Side-chain recognition between a minibinder and an Actinosynnema subtilisin inhibitor domain

The surface covered by the binder consisted largely of loops. One stretch presented a tyrosine, a tryptophan and backbone groups available for hydrogen bonding, while a short strand and parts of nearby helices completed the site. This surface belonged to a subtilisin inhibitor domain-containing protein from Actinosynnema, and its partner was a minibinder of 90 residues.

Target sequence: MHAKATGLLTALVVAGVVLTPQASAAEATWTDVELMVVHDHGSAVKARLICPPTEESTHPDSQAACAALDAVAGDLDALPVDDQAQCTYEWMPLTASATGMINGTSVQWERQYPNQCVLDSTTGVVFAVEASQPA

Starting binder sequence: MRRLSYEEVVREIERVAKEGGYEVEAYQNPSRKSLSQRMYLIRDGEPKLEFSEEEEFDEEEYEEFFRNPEEYYREILERMLRRLKEALRR

Modelled complex:
């Protein structure tokens, strides 16, 4: 059984699909994320971090937090760790979470830390939200 | 056998060290894919013994750490307690 489909048309439909990946640079770097820290007895503090910063960003130091995120390409698990910190081993846990958008990518991130010192040493200024409004 | 909670392991470390004549200073140093703890046994205001433990995670263990971080912190302290008991046995 032989089938020969020999309809060679030279009619190249120039799919002038000029896929120009011309995303504006600002769209690729947009961040709007809710950062929250919940303490073990249920009190919580949250901040909205907008990058580049606007007046709607409630993080206590939005410029520094945005710079820290940019330095790690928006990867919260890549934040530099202060390995010189001497944190106690007391168990007073905090849960840090980030929900929203980082660099145009949806994020739902959550980690528990044994105490404030470990949270601070692991996340630096990004989760330094304690001067923000209560959640 | 019932596992000790994190806080119970901490109390047991301090109890065992005190029976040996030491005070304990212990520290946690977080890192990206590992847990690191250091413990110093202090006598006469000076560190006399030092223990450190570090556990590095592969990718699967790192994801499990996110789901149950307390157990990972507790487990490394429990290894520290076993080493402490061995060091003070004689």
């Amino acid at each position: 059984m032989h089938a020969k489909a020999t309809g060679l048309l030279t009619a190249l439909v120039v799919a002038g699909v000029v896929l120009t990946p011309q995303a504006s640079a600002a769209e690729a770097t947009w961040t709007d994320v809710e950062l929250m820290v919940v303490h073990d007895h249920g009190s919580a503090v949250k901040a909205r971090l907008i990058c580049p910063p606007t007046e709607e960003s409630t993080h206590p130091d939005s410029q520094a937090a945005c710079a820290a995120l940019d330095a790690v390409a928006g990867d919260l698990d890549a934040l530099p760790v202060d390995d010189q910190a001497q944190c106690t081993y007391e168990w007073m846990p905090l849960t840090a979470s980030a929900t929203g958008m980082i660099n145009g990518t949806s994020v739902q991130w959550e980690r528990q830390y044994p105490n404030q010192c470990v949270l601070d040493s692991t996340t630096g200024v990004v989760f330094a939200v304690e001067a923000s409004q209560p959640a | 056998m019932r596992r000790l909670s994190y806080e119970e392991v901490v109390r047991e470390i301090e109890r065992v060290a005190k029976e040996g004549g030491y005070e304990v200073e212990a520290y946690q140093n977080p890192s990206r894919k590992s847990l690191s703890q250091r413990m110093y046994l202090i006598r006469d205001g000076e560190p006399k013994l030092e223990f450190s433990e570090e556990e590095e995670f592969d990718e699967e263990e790192y994801e499990e750490f996110f789901r149950n971080p307390e157990e990972y912190y507790r487990e490394i302290l429990e290894r520290m307690l076993r080493r402490l008991k061995e060091a003070l046995r004689r």

At the outset, the binder's first strand ran along target Ala85 to Tyr89. Its first and third helices met target Tyr89 and Trp91, and its second helix reached target Arg111. All structures were predicted, and the changes in binding were computed from them, not measured. Each mutant was made from, and compared with, the best design up to that point, called the incumbent. Substitutions always refer to the binder.

The first mutant carried p.Gln28Ser in the first strand. Gln28 had paired its backbone with target Cys87, hydrogen-bonded to the backbone of target Thr88 and rested against target Tyr89 and Val118. The mutant ranked lower. It could not be placed reliably on the target, so the structural cause remained unknown.

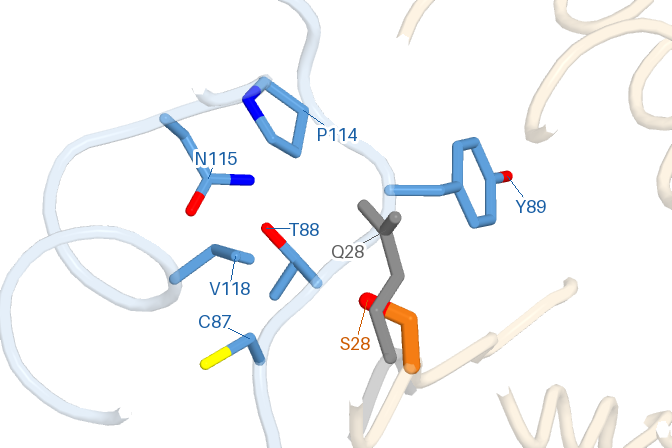
The p.Gln28Ser site near target Cys87, Thr88, Tyr89 and Val118, with the old side chain gray, the new one orange and target residues blue. These views use one predicted model apiece and draw its polar contacts as dashes; the text counts only contacts that most of the models share.

In the third helix, p.Pro69Lys replaced a proline that lay against target Gln112. The result was a predicted loss, with no dependable binding geometry. A long, charged side chain may have been awkward so near target Arg111.

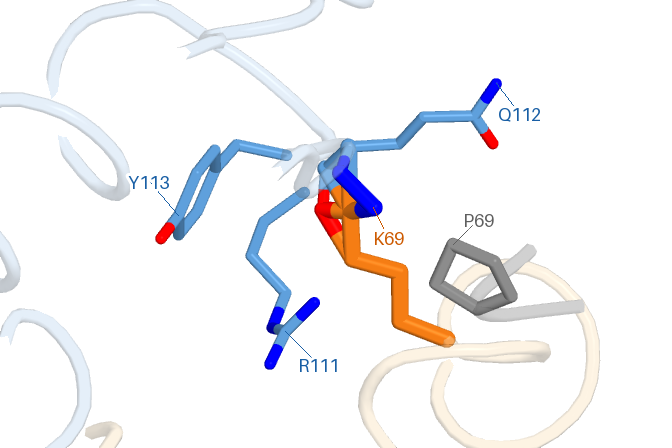
The p.Pro69Lys substitution beside target Arg111, Gln112 and Tyr113.

A double mutant combined p.Glu14Leu in the first helix with p.Ser31Trp in the first strand. The original residues had only grazed target Tyr89 and Val81, respectively. The pair was expected to hurt binding. Both added hydrophobic surface, but the complex was too uncertain to interpret, and neither could be blamed individually.

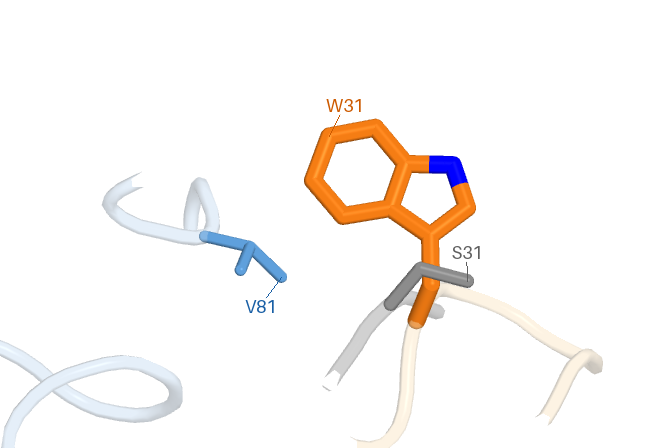
The p.Ser31Trp substitution beside target Val81.

Next, p.Gln28Ser was combined with p.Ile76Gly. Gln28 had touched target Cys87, Thr88, Tyr89 and Val118, whereas Ile76, in the third helix, had no persistent contact with the target. This mutant was predicted to bind far better and became the incumbent. Ser28 kept only the backbone bond to target Cys87, and Gly76 made no lasting contact. Elsewhere, binder Glu14 and the backbone of Ala26 gained hydrogen bonds to target Tyr89, and binder Tyr27 reached target Thr88, although binder Tyr6, Pro30 and Tyr73 lost some packing. Because serine alone had ranked lower, the gain depended on the glycine, which perhaps let the binder settle differently. Whether glycine would have sufficed alone was not tested.

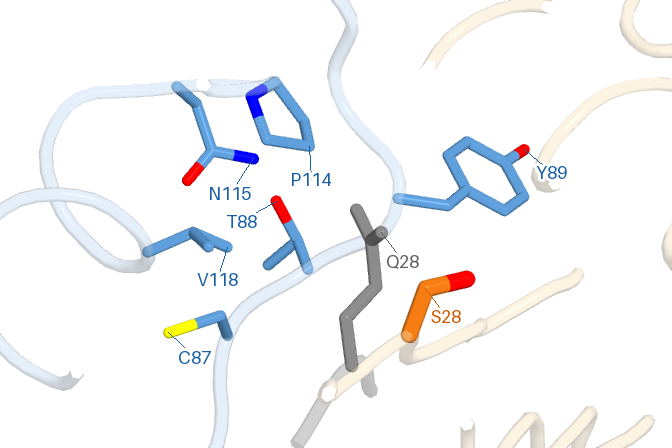
The p.Gln28Ser site of the double mutant, with target Cys87, Thr88, Tyr89 and Val118.

On this new background, p.Ser28Ile enlarged the strand residue whose backbone paired with target Cys87. A large predicted loss followed. Isoleucine kept that bond and pressed against the cysteine, and binder Pro30 and Ser31 found new contacts, but binder Val10 and Glu14 let go of target Tyr89, and Asn29 left target Gln86. The branched side chain probably disturbed the seating of the strand.

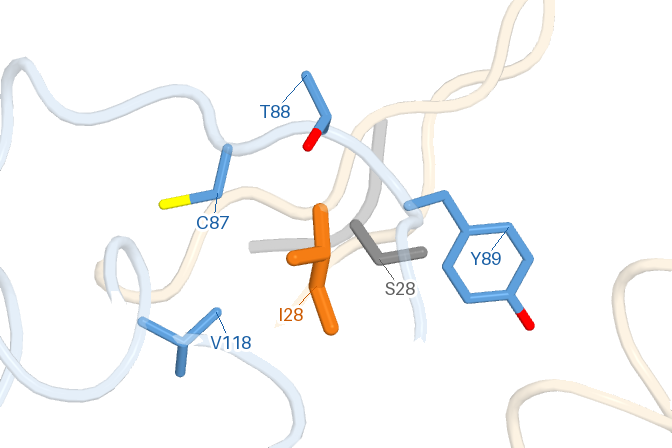
The p.Ser28Ile substitution among target Cys87, Thr88, Tyr89 and Val118.

At the end of the same strand, p.Ser31Ile replaced a serine in glancing contact with target Val81 and Asp83. The mutant ranked far lower and yielded no trustworthy pose. The sparse contacts of serine did not explain so large an effect, although its small size may have mattered.

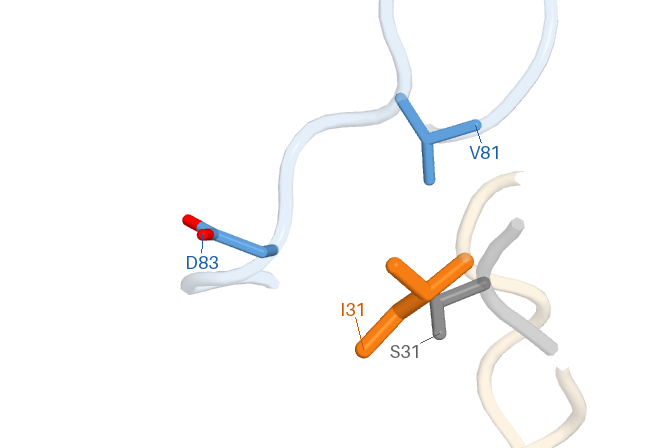
The p.Ser31Ile substitution near target Val81 and Asp83.

Two charges were removed together by p.Arg32Ser and p.Glu63Met. Arg32, in a loop, had hydrogen-bonded to the backbone of target Asp77, and Glu63, in the second helix, had touched the same aspartate despite their like charges. The combination was predicted to diminish binding greatly, and the binder's position became uncertain. Losing the arginine's bond may have outweighed any relief of repulsion, but the two effects could not be separated.

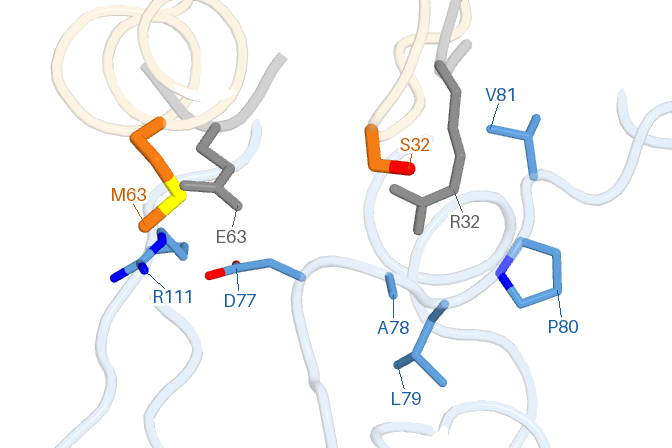
The p.Arg32Ser and p.Glu63Met substitutions with target Asp77 to Val81 and Arg111.

The substitution p.Ala26Ser added a hydroxyl to a strand residue that both lay against target Tyr89 and paired with its backbone. This mutant was predicted to bind worse. Both interactions survived, so the contacts offered no explanation, though a polar group may have been less welcome than a methyl beside the ring.

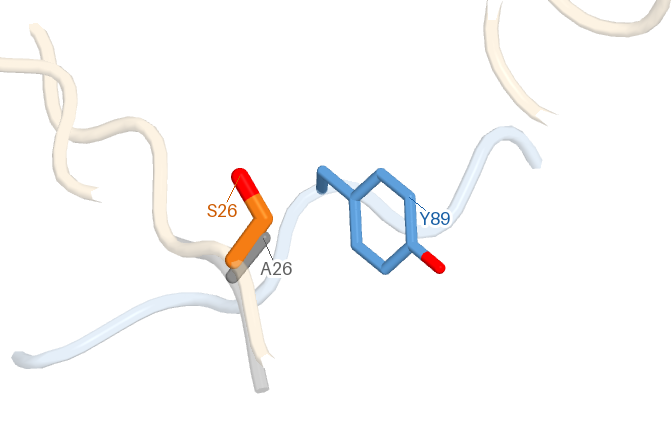
The p.Ala26Ser substitution beside target Tyr89.

With p.Glu63Asp, the acidic side chain touching target Asp77 was shortened by one carbon. The design ranked lower. Aspartate stayed near the like charge but no longer packed there, and binder Arg67 lost its packing with target Arg111, while binder Tyr73 reached target Tyr89. The shorter residue apparently kept the electrostatic cost and gave up useful reach.

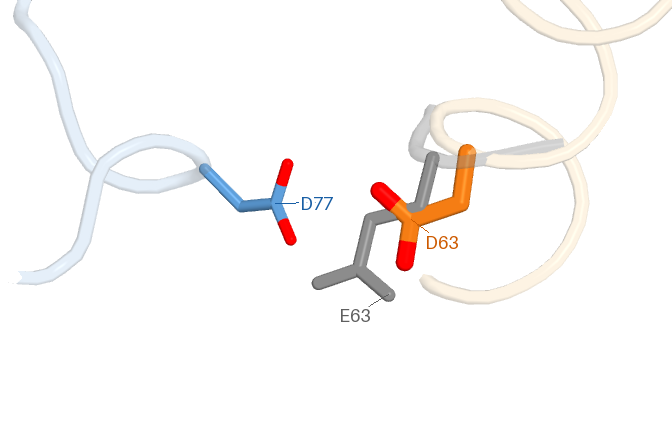
The p.Glu63Asp substitution near target Asp77.

A charge reversal in the third helix, p.Glu70Lys, altered a residue resting on target Trp91. It was predicted to boost binding and was carried forward. Lysine remained on the tryptophan, and binder Tyr73 gained contact with target Tyr89, although the backbone bond of binder Ala26 and the packing of binder Arg67 on target Arg111 were lost. A cation plausibly suited the electron-rich indole ring, and this generally acidic target, better than a carboxylate did.

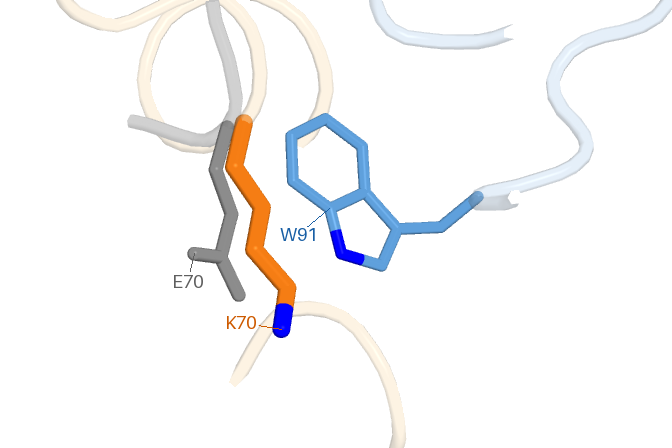
The p.Glu70Lys substitution beside target Trp91.

In the first strand, p.Asn29Ser shortened a residue that fitted against target Gln86 and Cys87 and hydrogen-bonded to the latter's backbone. The predicted loss was large. Serine bonded instead to the backbone of target Ala85, without the former packing, and binder Glu63 no longer rested on target Asp77. Asparagine seemed to have the length needed to pack and bond at once.

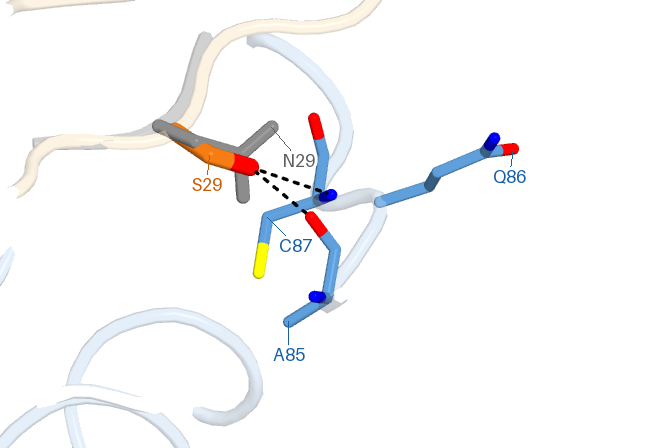
The p.Asn29Ser substitution alongside target Ala85, Gln86 and Cys87.

The lysine lying on target Trp91 was then exchanged through p.Lys70Tyr. This mutant ranked far lower than the incumbent. Tyrosine still met the tryptophan, now joined by binder Tyr73, but binder Asn29 lost its bond to target Cys87, and binder Glu63 and Phe65 lost their packing on target Asp77 and Pro114. Gathering rings around the tryptophan may have pulled other parts of the interface out of position.

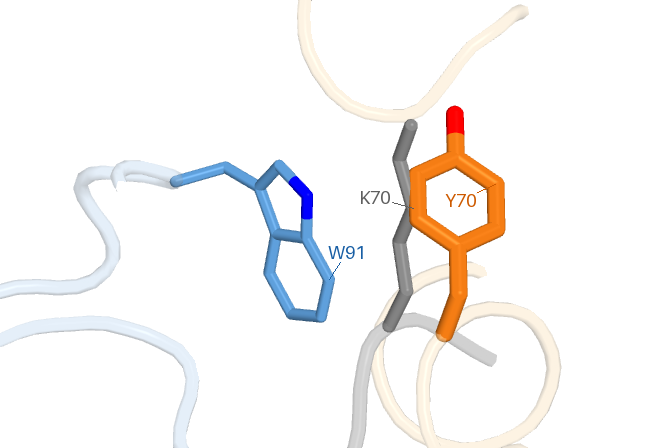
The p.Lys70Tyr substitution beside target Trp91.

The substitution p.Ala26Phe put a ring in place of the small side chain touching target Tyr89. It was expected to hurt binding severely. Phenylalanine kept that contact and even restored the backbone bond, so the contacts did not account for the result. Together with the serine mutant, it suggested a preference for a residue both small and nonpolar.

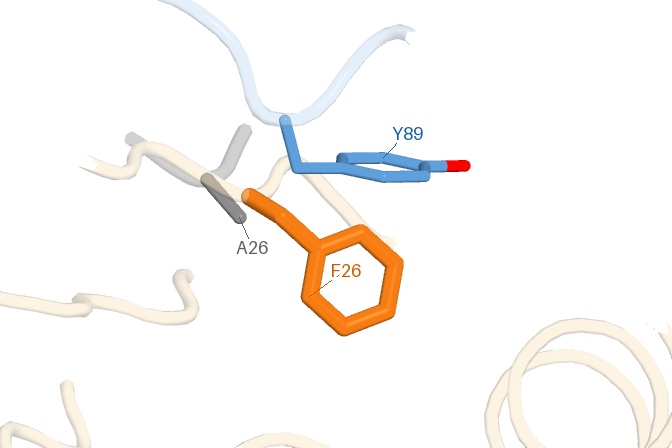
The p.Ala26Phe substitution beside target Tyr89.

Another mutant paired p.Tyr27Val with p.Ser31His in the first strand. Tyr27 had stretched across target Gln86, Cys87 and Thr88, while Ser31 merely brushed target Val81. Much worse binding was predicted. The binder adopted a different pose, with Val27 on target Val81 and His31 touching target Asp77 and bonding to its backbone. Loss of the broad aromatic contact, added bulk at position 31, or both could have driven the move.

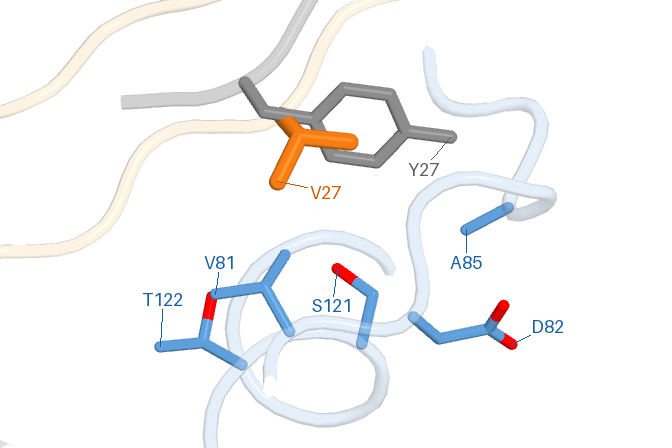
The p.Tyr27Val site near target Val81, Asp82 and Ala85, with the old binder laid onto the new pose.

In the third helix, p.Pro69Ala replaced a proline that by then touched target Trp91, Gln112 and Pro114. A predicted gain made this mutant the incumbent. Alanine retained only the contact with target Pro114, and binder Tyr73 gained a hydrogen bond to target Asn115. Binder Phe66 lost its backbone bond to target Gln112 and binder Glu63 its packing on target Asp77, but binder Arg67 also escaped the like charge of target Arg111. Alanine may have relaxed the local backbone without the length and charge of the lysine tried earlier.

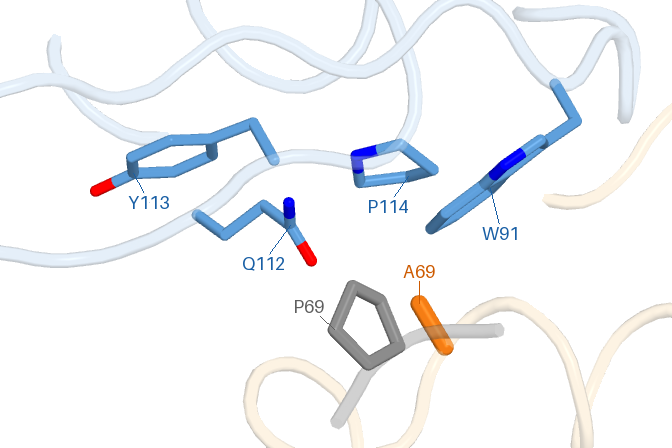
The p.Pro69Ala substitution with target Trp91, Gln112, Tyr113 and Pro114.

The substitution p.Glu63Arg reversed a charge that lay near target Asp77 and now formed a salt bridge with target Arg111. It was predicted to diminish binding. Arginine scarcely reached either residue, and binder Tyr73 lost its bond to target Asn115, although binder Ser31 settled against target Val81. The salt bridge was probably worth more than relief from the neighboring acid.

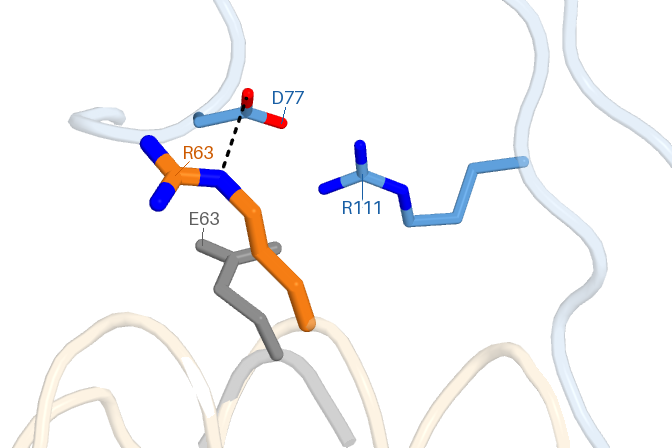
The p.Glu63Arg substitution with target Asp77 and Arg111.

Farther along the third helix, p.Leu77Val shortened a side chain in contact with target Tyr89. The mutant ranked far lower. Valine still touched the ring, but binder Tyr6, Phe66 and Ala69 lost interactions with target Trp91, Thr122 and Pro114, respectively. Being shorter and less suited to a helix, valine may have altered how the helices met the target.

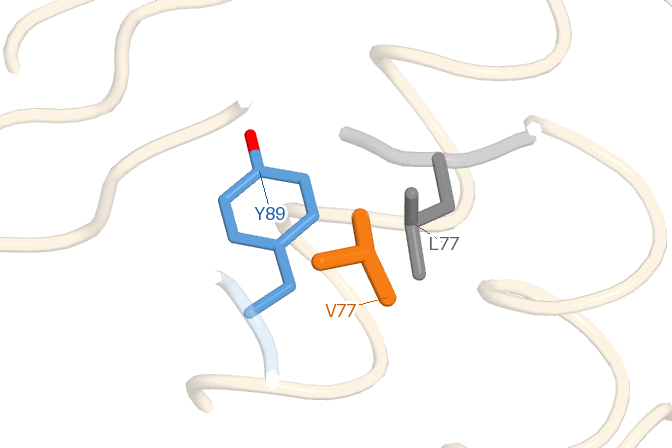
The p.Leu77Val substitution beside target Tyr89.

With p.Ser28Arg, a long cation replaced the serine that paired with the backbone of target Cys87 and touched target Tyr89. The outcome was a large predicted loss. Arginine lay against target Tyr89 and Val118, but the backbone pairing disappeared and the pose shifted. Binder Arg38 gained a backbone bond to target Tyr89, while binder Tyr6, Tyr27 and Asn29 each lost an interaction. As with isoleucine, extra bulk appeared to unseat the strand.

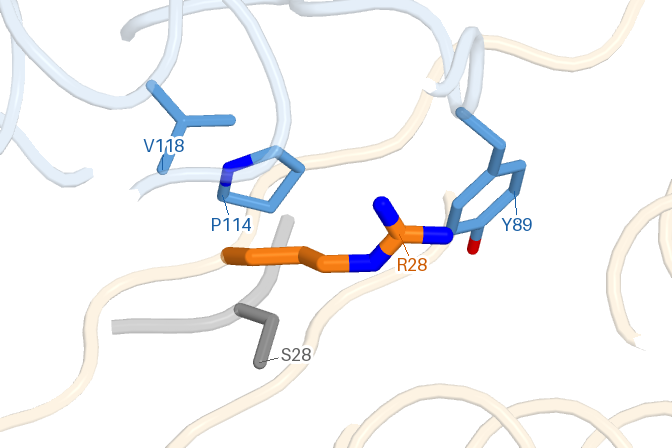
The p.Ser28Arg site near target Tyr89, Pro114 and Val118, with the old binder laid onto the new pose.

The best design overall carried p.Gln28Ser, p.Pro69Ala, p.Glu70Lys and p.Ile76Gly. It ranked far higher than the starting binder, and its interface was predicted with confidence.

Final binder sequence: MRRLSYEEVVREIERVAKEGGYEVEAYSNPSRKSLSQRMYLIRDGEPKLEFSEEEEFDEEEYEEFFRNAKEYYREGLERMLRRLKEALRR

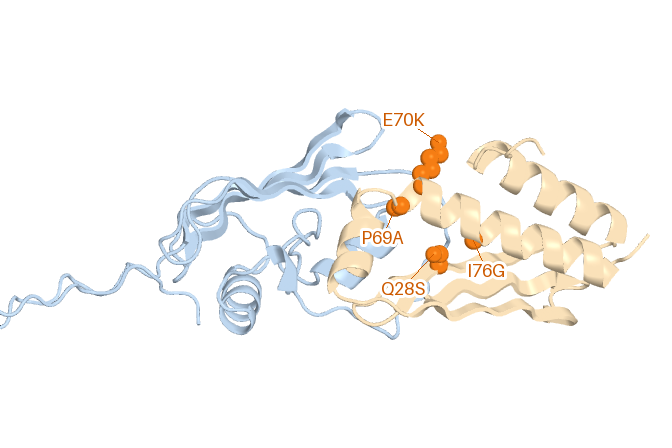
The final complex, with the target pale blue, the binder pale orange and side chains that differ from the start as orange spheres.

The predictions favored a binder strand fitted closely along target Gln86 to Tyr89. That meant a small nonpolar residue at position 26, a broad tyrosine at 27, a backbone bond from 28 to target Cys87, and asparagine at 29. Serine was preferred at 28, but only in the company of Gly76, away from the interface. Around the strand, binder Tyr73 and Leu77 covered target Tyr89, while binder Tyr6 and the cationic Lys70 met target Trp91. The favored design also placed a compact Ala69 against target Pro114, Phe66 against target Arg111, Tyr113 and Thr122, Glu63 within reach of target Arg111, and Arg32 along the backbone of target Asp77 to Leu79.

The predictions disfavored bulk at binder positions 26 and 28, shorter side chains at 29, 63 and 77, a positive charge at 63 or 69, and tyrosine at 70. Every mutant that enlarged binder Ser31 also ranked lower, while the case for keeping binder Tyr27 and Arg32 rested on their contacts and on double mutants. On this surface, a new local contact was seldom expected to help when it came at the cost of the strand's fit.